Student: The target is a YdhG-like domain-containing protein from Bacteroidota: MMGPVKFSTVNEYIGTFSGIQKKRLQELRRIVKQAAPAKATEVISYNMPALKGNKVLVYYAAYPKHIGFYPTGSPVKVFAAALKNYKTSKGTIQFSLEEPLPAELIKEIVAYRIKEDSAILPSKKKAGSKK

The starting binder is an antibody Fv: VH: EVQLVQSGAEVKKPGSSVKVSCKASGGTSSTPTISWVRQAPGQGLEWMGVILPVIDAKNYAQKFQGRVTITADESTSTAYMELSSLRSEDTAVYYCARIDGQGTWFISWGQGTLVTVSS VL: NFMLTQPHSVSESPGKTVTISCTRSSGSIGSFYVQWYQQRPGSAPTTVIYEDNKRPSGVPDRFSGSIDSSSNSASLTISGLKTEDEADYYCQSYGGLFGYKVFGGGTKLTVL

A model of the two together, with the target as the first chain:
């Protein structure tokens, strides 16, 4: 049972859920962290868990009947064939609470986002060139 | 400072649909998180749903699920709320509101759009 | 889910202090921030308190918010009451579901 929390961490966010929602959130968090680059951090952004590299790589959140997964960038289009049996929109993939998450597909999507995020490094390099 | 300007009042027949627009202007608000809230005459505020356009994340109150569609056009910084199968109980002022970066509170509100549903 | 319950109306004299309560029906009031909105007749709501006890720029410091864990409630306190404070006041909170918001039923403040 969670005490008073204005969730500022992913632990706190997940702790506000129980049952199958909590189980699937824990599962998704584990999968996303396994695919994360070493320098990536977990944050709360837009009131949802996110994995942040140079920019946010992915967001996810619980809904009443599903988990929303938001890989940002191009992955919904790029992985359209692999996603054909999932409910999707332009930036969203829905995972049913009643089934285990597609761990390998999620890891592939995160890996794709890492590649897209790595293309941003030159602007960070200029900003960080102080003594 | 972000300002939200909504489309004008509408009179609708039962069974029809209405689509209300909400244009964000005044700075860096090209992709703000927009929520829709309605208020029937003499009643309180009722949350309808939300869109975060940058990632196309949406959620709707269960009461409106299946009848409401919330969308956004990022090129014009405009959000839309469409409510279908209108009934007289849907007569209300419909507000859009911008939500803060943590998703907790309504920073600013549109002026409201009166939708009257009558036969 | 949960409800936020407010008194239907409160009244008080100019210069005095009024407190409007907001009680959460399930889950802890302290687990999620509470906001307060003021609405004058014919106007859109405006925020007077956010994140339990913070004021947006332009809101006078006679408006304050507080949380009482023992009664599972939040309060809006308006001191030095002015006639322009006469309005409807709504509390609002949320939960873990993306974007989901709950408003209290509203309280009509009369300044007599």
């Amino acid at each position: 049972m969670m005490g008073p929390v204005k969730f500022s961490t992913v632990n706190e966010y997940i702790g506000t859920f129980s049952g199958i929602q909590k189980k699937r959130l824990q599962e998704l968090r584990r999968i996303v962290k396994q695919a994360a680059p070493a320098k990536a951090t977990e944050v709360i952004s837009y009131n949802m868990p996110a994995l942040k590299g140079n920019k946010v790589l992915v967001y996810y959140a619980a809904y009443p009947k599903h988990i929303g997964f938001y890989p940002t960038g191009s992955p919904v289009k790029v992985f359209a064939a692999a996603l054909k049996n999932y409910k999707t929109s332009k930036g969203t993939i829905q995972f049913s609470l009643e089934e285990p998450l597609p761990a390998e597909l999620i890891k592939e999507i995160v890996a794709y986002r890492i590649k897209e995020d790595s293309a941003i490094l030159p602007s960070k390099k200029k900003a960080g060139s102080k003594k | 400072e972000v300002q939200l300007v909504q489309s004008g009042a509408e009179v609708k027949k039962p069974g029809s649909s209405v689509k209300v627009s909400c244009k964000a202007s005044g700075g860096t608000s090209s992709t703000p998180t927009i929520s829709w809230v309605r208020q029937a005459p003499g009643q309180g505020l009722e949350w309808m749903g939300v869109i975060l356009p940058v990632i196309d994340a949406k959620n709707y109150a269960q009461k409106f699920q299946g009848r409401v569609t919330i969308t956004a056009d990022e090129s014009t910084s405009t959000a839309y709320m469409e409510l279908s199968s209108l009934r007289s109980e849907d007569t209300a002022v419909y507000y859009c509101a911008r939500i803060d970066g943590q998703g907790t509170w309504f920073i600013s509100w549109g002026q409201g759009t009166l939708v009257t549903v009558s036969s | 889910n949960f409800m936020l319950t407010q008194p239907h109306s409160v009244s008080e004299s100019p210069g005095k202090t009024v407190t409007i309560s907001c009680t959460r029906s399930s889950g802890s009031i302290g687990s999620f921030y509470v906001q307060w909105y003021q609405q004058r007749p014919g106007s859109a709501p405006t925020t007077v308190i956010y994140e339990d006890n913070k004021r947006p720029s332009g809101v006078p410091d006679r408006f304050s918010g507080s949380i009482d864990s023992s009664s599972n409630s939040a309060s809006l306190t308006i001191s030095g009451l002015k006639t322009e404070d006469e309005a409807d006041y709504y509390c609002q909170s949320y939960g873990g579901l993306f974007g989901y918001k709950v408003f209290g039923g509203g309280t009509k403040l009369t300044v007599l």

Where do they meet?

Tutor: Binder residues carry HC or LC for heavy or light chain, numbered sequentially along each, and unprefixed residues are the target's. CDR-H2 lies against Tyr46, Met48, Tyr59 and Tyr70, while CDR-L3 covers a patch around Phe17 and Tyr63. CDR-L1 and CDR-L2 meet Lys6, near the target's N-terminus. Every structure here, and every gain, loss or neutral effect, is computed rather than measured.

Student: What does the first candidate, LC G95Y, do?

Tutor: It ranks far lower than the start. In CDR-L3, LC Gly95 only grazes Asn47, and the tyrosine version cannot be placed reliably. The loop may need glycine's small size or backbone freedom.

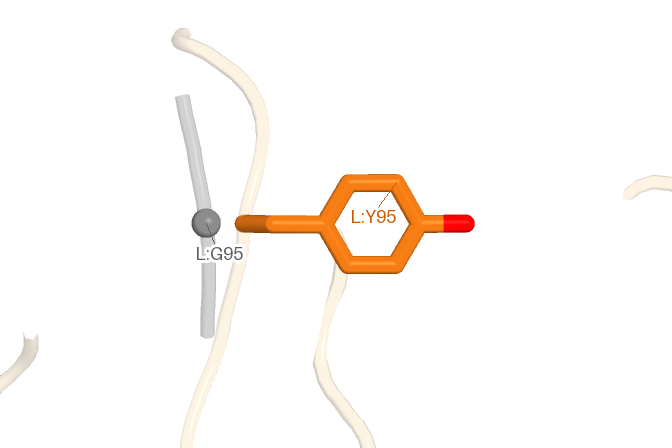
LC G95Y is overlaid on the earlier pose, old side chain gray and new orange, with no target residue (blue in other close-ups) near enough to draw. These views use one predicted model apiece and draw its polar contacts as dashes; only those that persist from model to model count as bonds in the text.

Student: And LC F98T, in the same loop?

Tutor: Computed binding goes down sharply. LC Phe98 rests against Met48 and Tyr63, both on target strands. The pose with threonine is uncertain, but a short polar side chain probably cannot replace a ring on that hydrophobic surface.

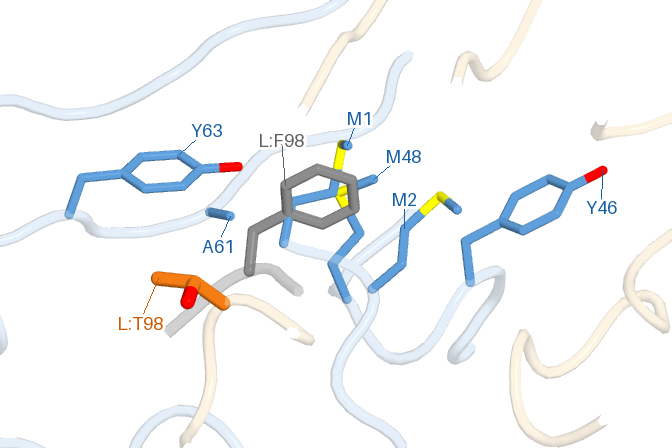
LC F98T is shown with target residues including Tyr46, Met48 and Tyr63.

Student: What about HC Q102D, in CDR-H3?

Tutor: The predicted effect is negative. HC Gln102 makes only glancing contact with Tyr46 and Asn47, and aspartate yields no dependable pose. It is shorter and charged, but the contacts do not establish why that matters.

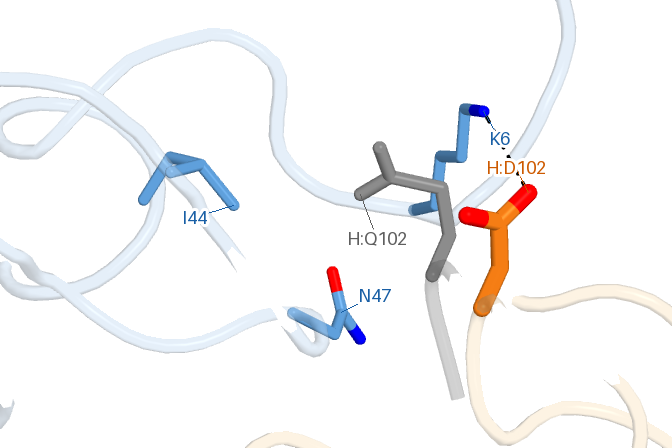
HC Q102D appears with target Lys6, Ile44 and Asn47.

Student: How does HC L52F fare?

Tutor: It ranks lower, so the start remains the working design. HC Leu52, in CDR-H2, leans on Tyr46. Phenylalanine is also hydrophobic, so its bulk or shape may be the problem, though there is no trustworthy pose to check.

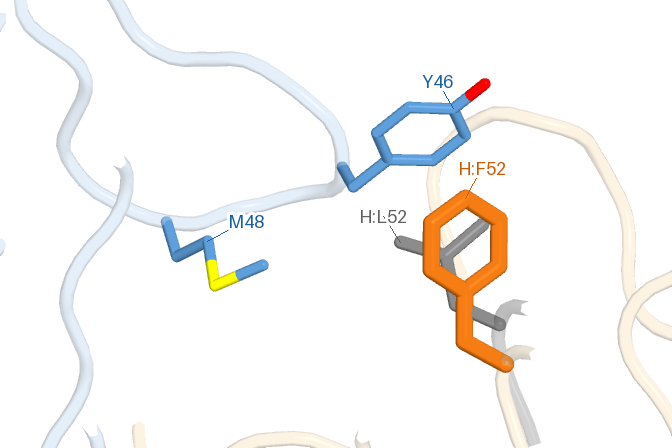
HC L52F is shown with target Tyr46 and Met48.

Student: What happens with HC I55L, also in CDR-H2?

Tutor: The modelled interaction gets much stronger, and this becomes the working design. HC Ile55 touches Met48, Tyr59 and Tyr70, whereas leucine keeps just the tyrosines, so added contact is not the explanation. Perhaps moving the branch point away from the backbone lets the side chain settle more comfortably against the rings.

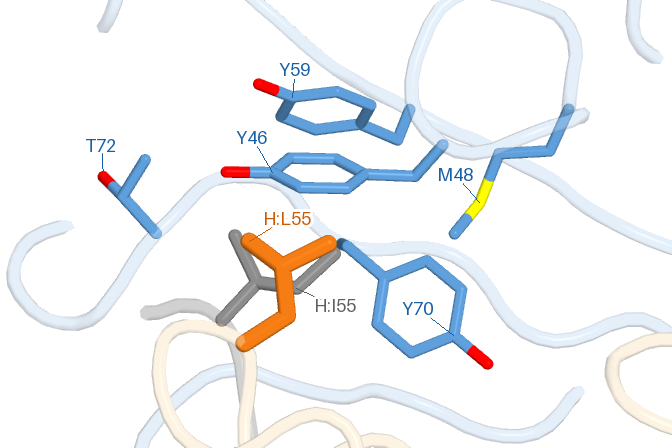
HC I55L sits among target Tyr46, Met48, Tyr59, Tyr70 and Thr72.

Student: And LC G96I, back in CDR-L3?

Tutor: Computed binding goes up, and the edit is kept. LC Gly96 offers a backbone hydrogen bond to Tyr13; isoleucine instead packs against Phe7, Tyr13, Thr16 and Phe17, plausibly burying an aromatic patch.

The pose also shifts. HC Thr31 gains a hydrogen bond to Tyr46, and HC Gln102 trades its backbone bond with Asn47 for a hydrogen bond to Ser45 and packing against Tyr46. HC Lys58 loses its backbone bond to Tyr63, and LC Phe32 leaves Phe7. The benefit may therefore not be purely local.

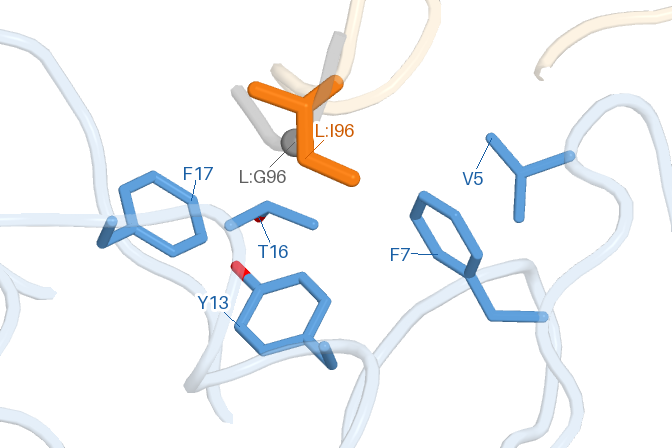
LC G96I is shown with target Val5, Phe7, Tyr13, Thr16 and Phe17.

Student: What about its neighbour, LC L97Y?

Tutor: That is predicted to be advantageous, and it joins the working design. In the shifted pose, LC Leu97 reaches only Pro64. Tyrosine spans Phe17, Ala62, Tyr63 and Pro64 and hydrogen-bonds to Gln21 on a helix. A ring with a polar tip seems to suit this spot, even though LC Ile96 leaves Phe7, HC Thr104 leaves Pro4, and HC Leu55 loses a backbone bond to Thr92.

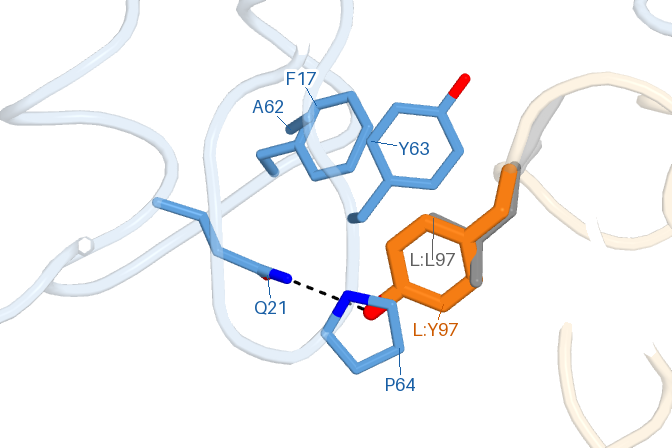
LC L97Y appears with target Phe17, Gln21, Ala62, Tyr63 and Pro64.

Student: What does HC S29F do?

Tutor: It ranks about the same and is not kept. Neither side chain makes lasting contact from this CDR-H1 position, so the ring presumably has nothing to bury itself against.

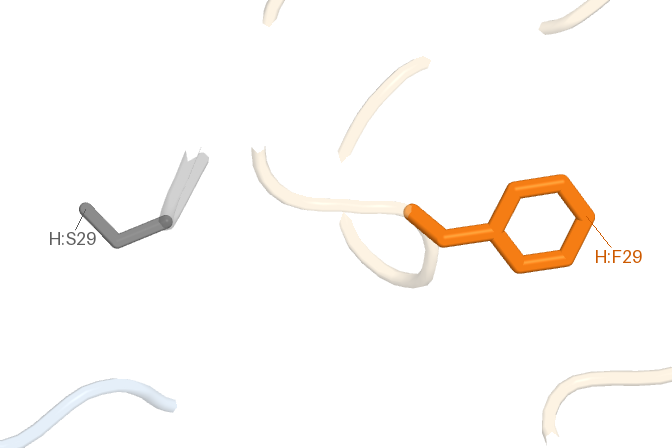
HC S29F is shown with the old binder overlaid on the new pose and no target residue near enough to draw.

Student: And HC V54F, in CDR-H2?

Tutor: It is predicted to be tolerated, without benefit, so valine stays. HC Val54 contacts Tyr46, and phenylalanine adds Tyr59. HC Leu55 regains its backbone bond to Thr92, while LC Tyr94 loses Pro4. These changes may offset one another.

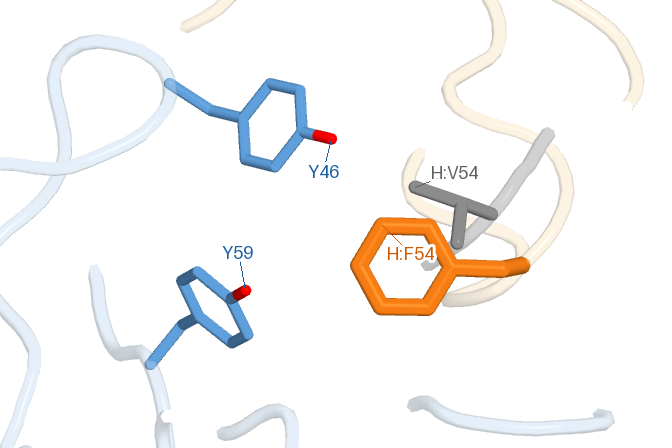
HC V54F is shown beside target Tyr46 and Tyr59.

Student: How about LC Y33V, in CDR-L1?

Tutor: Computed binding is essentially unchanged, and tyrosine stays. Both residues pack against Pro4 and Lys6 and form a backbone-to-backbone hydrogen bond with Pro4. Elsewhere, HC Leu55 picks up Tyr46. The aromatic ring appears dispensable.

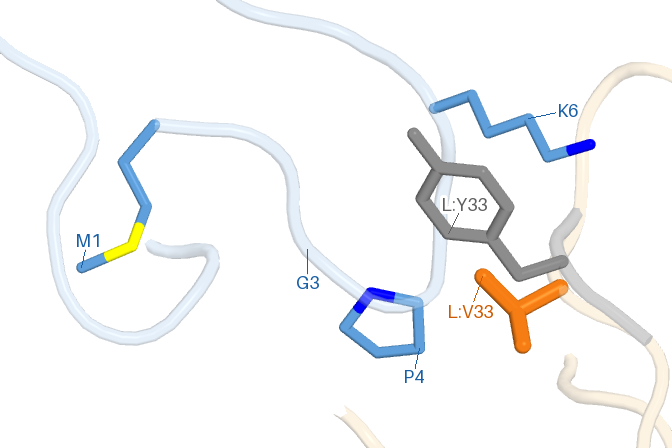
LC Y33V appears with target Met1, Gly3, Pro4 and Lys6.

Student: And LC Y33N?

Tutor: The modelled interaction gets weaker. Asparagine hydrogen-bonds to Lys6 but gives up the packing and the backbone bond to Pro4. Since valine is tolerated, nonpolar contact seems to be what counts. HC Gln102 also loses its packing against Tyr46 and its hydrogen bonds to Ser45 and the Tyr46 backbone.

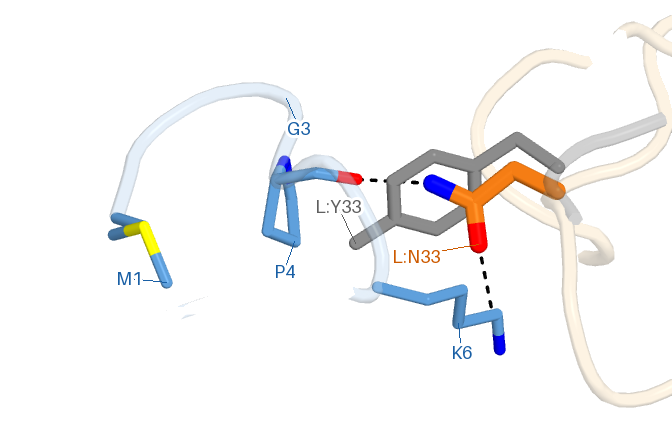
LC Y33N is shown with target Met1, Gly3, Pro4 and Lys6.

Student: What does LC F32E do next door?

Tutor: It is predicted to be severely damaging. Glutamate still touches Val5, as LC Phe32 does, but placing a charge against that nonpolar side chain probably carries a desolvation cost. The same HC Gln102 contacts disappear too.

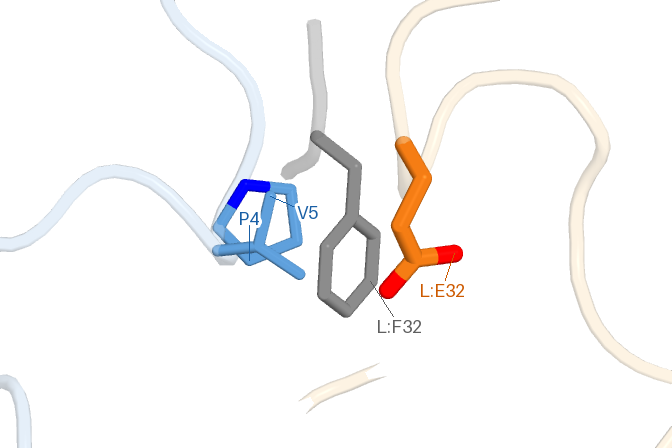
LC F32E lies beside target Pro4 and Val5.

Student: Returning to CDR-H2, what about HC L55R?

Tutor: This candidate ranks far lower. HC Leu55 rests on Tyr59. In a shifted pose, arginine packs against Tyr59, Tyr70, Pro71 and Thr72, hydrogen-bonds to the backbones of Val56, Leu57 and Tyr70, and bonds to Thr92 through its own backbone. However, it approaches the target's Arg113, and HC Gln102 again lets go of Ser45 and Tyr46. Charge repulsion and those losses may outweigh the contacts gained here and elsewhere.

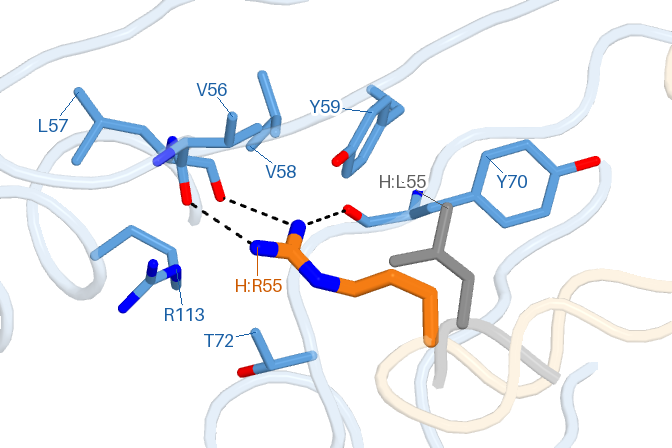
HC L55R is shown with target residues including Val56, Leu57, Tyr59, Tyr70 and Arg113.

Student: And HC G101I, in CDR-H3?

Tutor: Computed binding goes down. HC Gly101 just brushes Tyr46. Isoleucine packs against it, but neighbouring HC Gln102 loses its hold on Ser45 and Tyr46, suggesting that the added bulk displaces a more useful interaction.

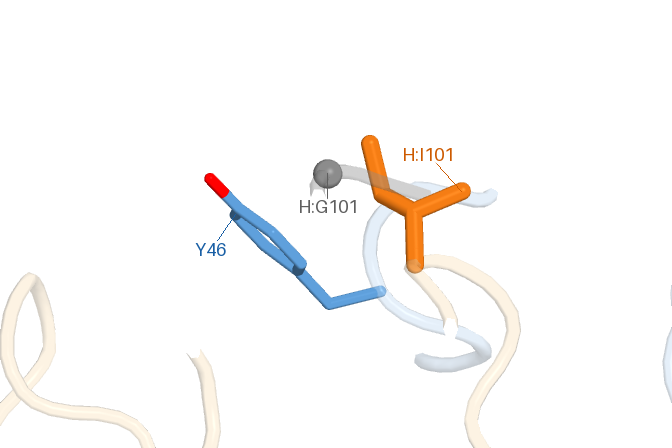
HC G101I appears beside target Tyr46.

Student: How does LC S31F fare?

Tutor: Its predicted effect is negative. In CDR-L1, LC Ser31 pairs backbone to backbone with Lys6, whereas phenylalanine only skims Val5 and Lys6. The pose shifts, returning LC Ile96 to Phe7 but breaking those HC Gln102 contacts. A large ring may be incompatible with the close backbone approach.

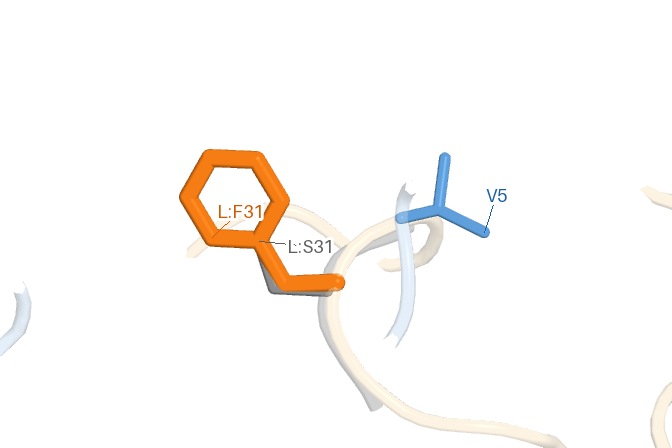
LC S31F is shown with target Val5.

Student: Which design ranks highest overall?

Tutor: The one carrying HC I55L, LC G96I and LC L97Y ranks far above the start, with a confidently predicted interface: VH: EVQLVQSGAEVKKPGSSVKVSCKASGGTSSTPTISWVRQAPGQGLEWMGVILPVLDAKNYAQKFQGRVTITADESTSTAYMELSSLRSEDTAVYYCARIDGQGTWFISWGQGTLVTVSS VL: NFMLTQPHSVSESPGKTVTISCTRSSGSIGSFYVQWYQQRPGSAPTTVIYEDNKRPSGVPDRFSGSIDSSSNSASLTISGLKTEDEADYYCQSYGIYFGYKVFGGGTKLTVL

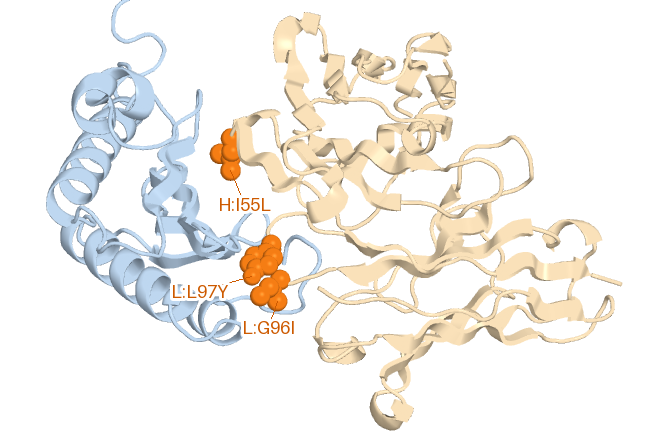
The final complex shows the target in pale blue and the binder in pale orange, with side chains that differ from the start as orange spheres.

Student: So what does this target want from a binder?

Tutor: The predictions favor well-fitted hydrophobic side chains on its aromatic patches. In CDR-L3, that means LC Ile96 on Phe17, LC Phe98 on Met48 and Tyr63, and LC Tyr97 bridging Phe17 and Tyr63 while bonding to Gln21. In CDR-H2, they favor HC Leu52 on Tyr46 and HC Leu55 on Tyr59, with valine or phenylalanine at HC 54. The target's N-terminal stretch suits LC Phe32, a small LC Ser31, and tyrosine or valine at LC 33.

They also favor preserving HC Gln102 against Ser45 and Tyr46, although losing those contacts always accompanies other changes. HC Asp56 bonds to Ser89 and LC Asp52 forms a salt bridge with Lys6, but neither is tested.

The predictions argue against positive charge at HC 55, negative charge at LC 32 or HC 102, small polar replacements at LC 33 or LC 98, and extra bulk at HC 52, HC 101, LC 31 or LC 95.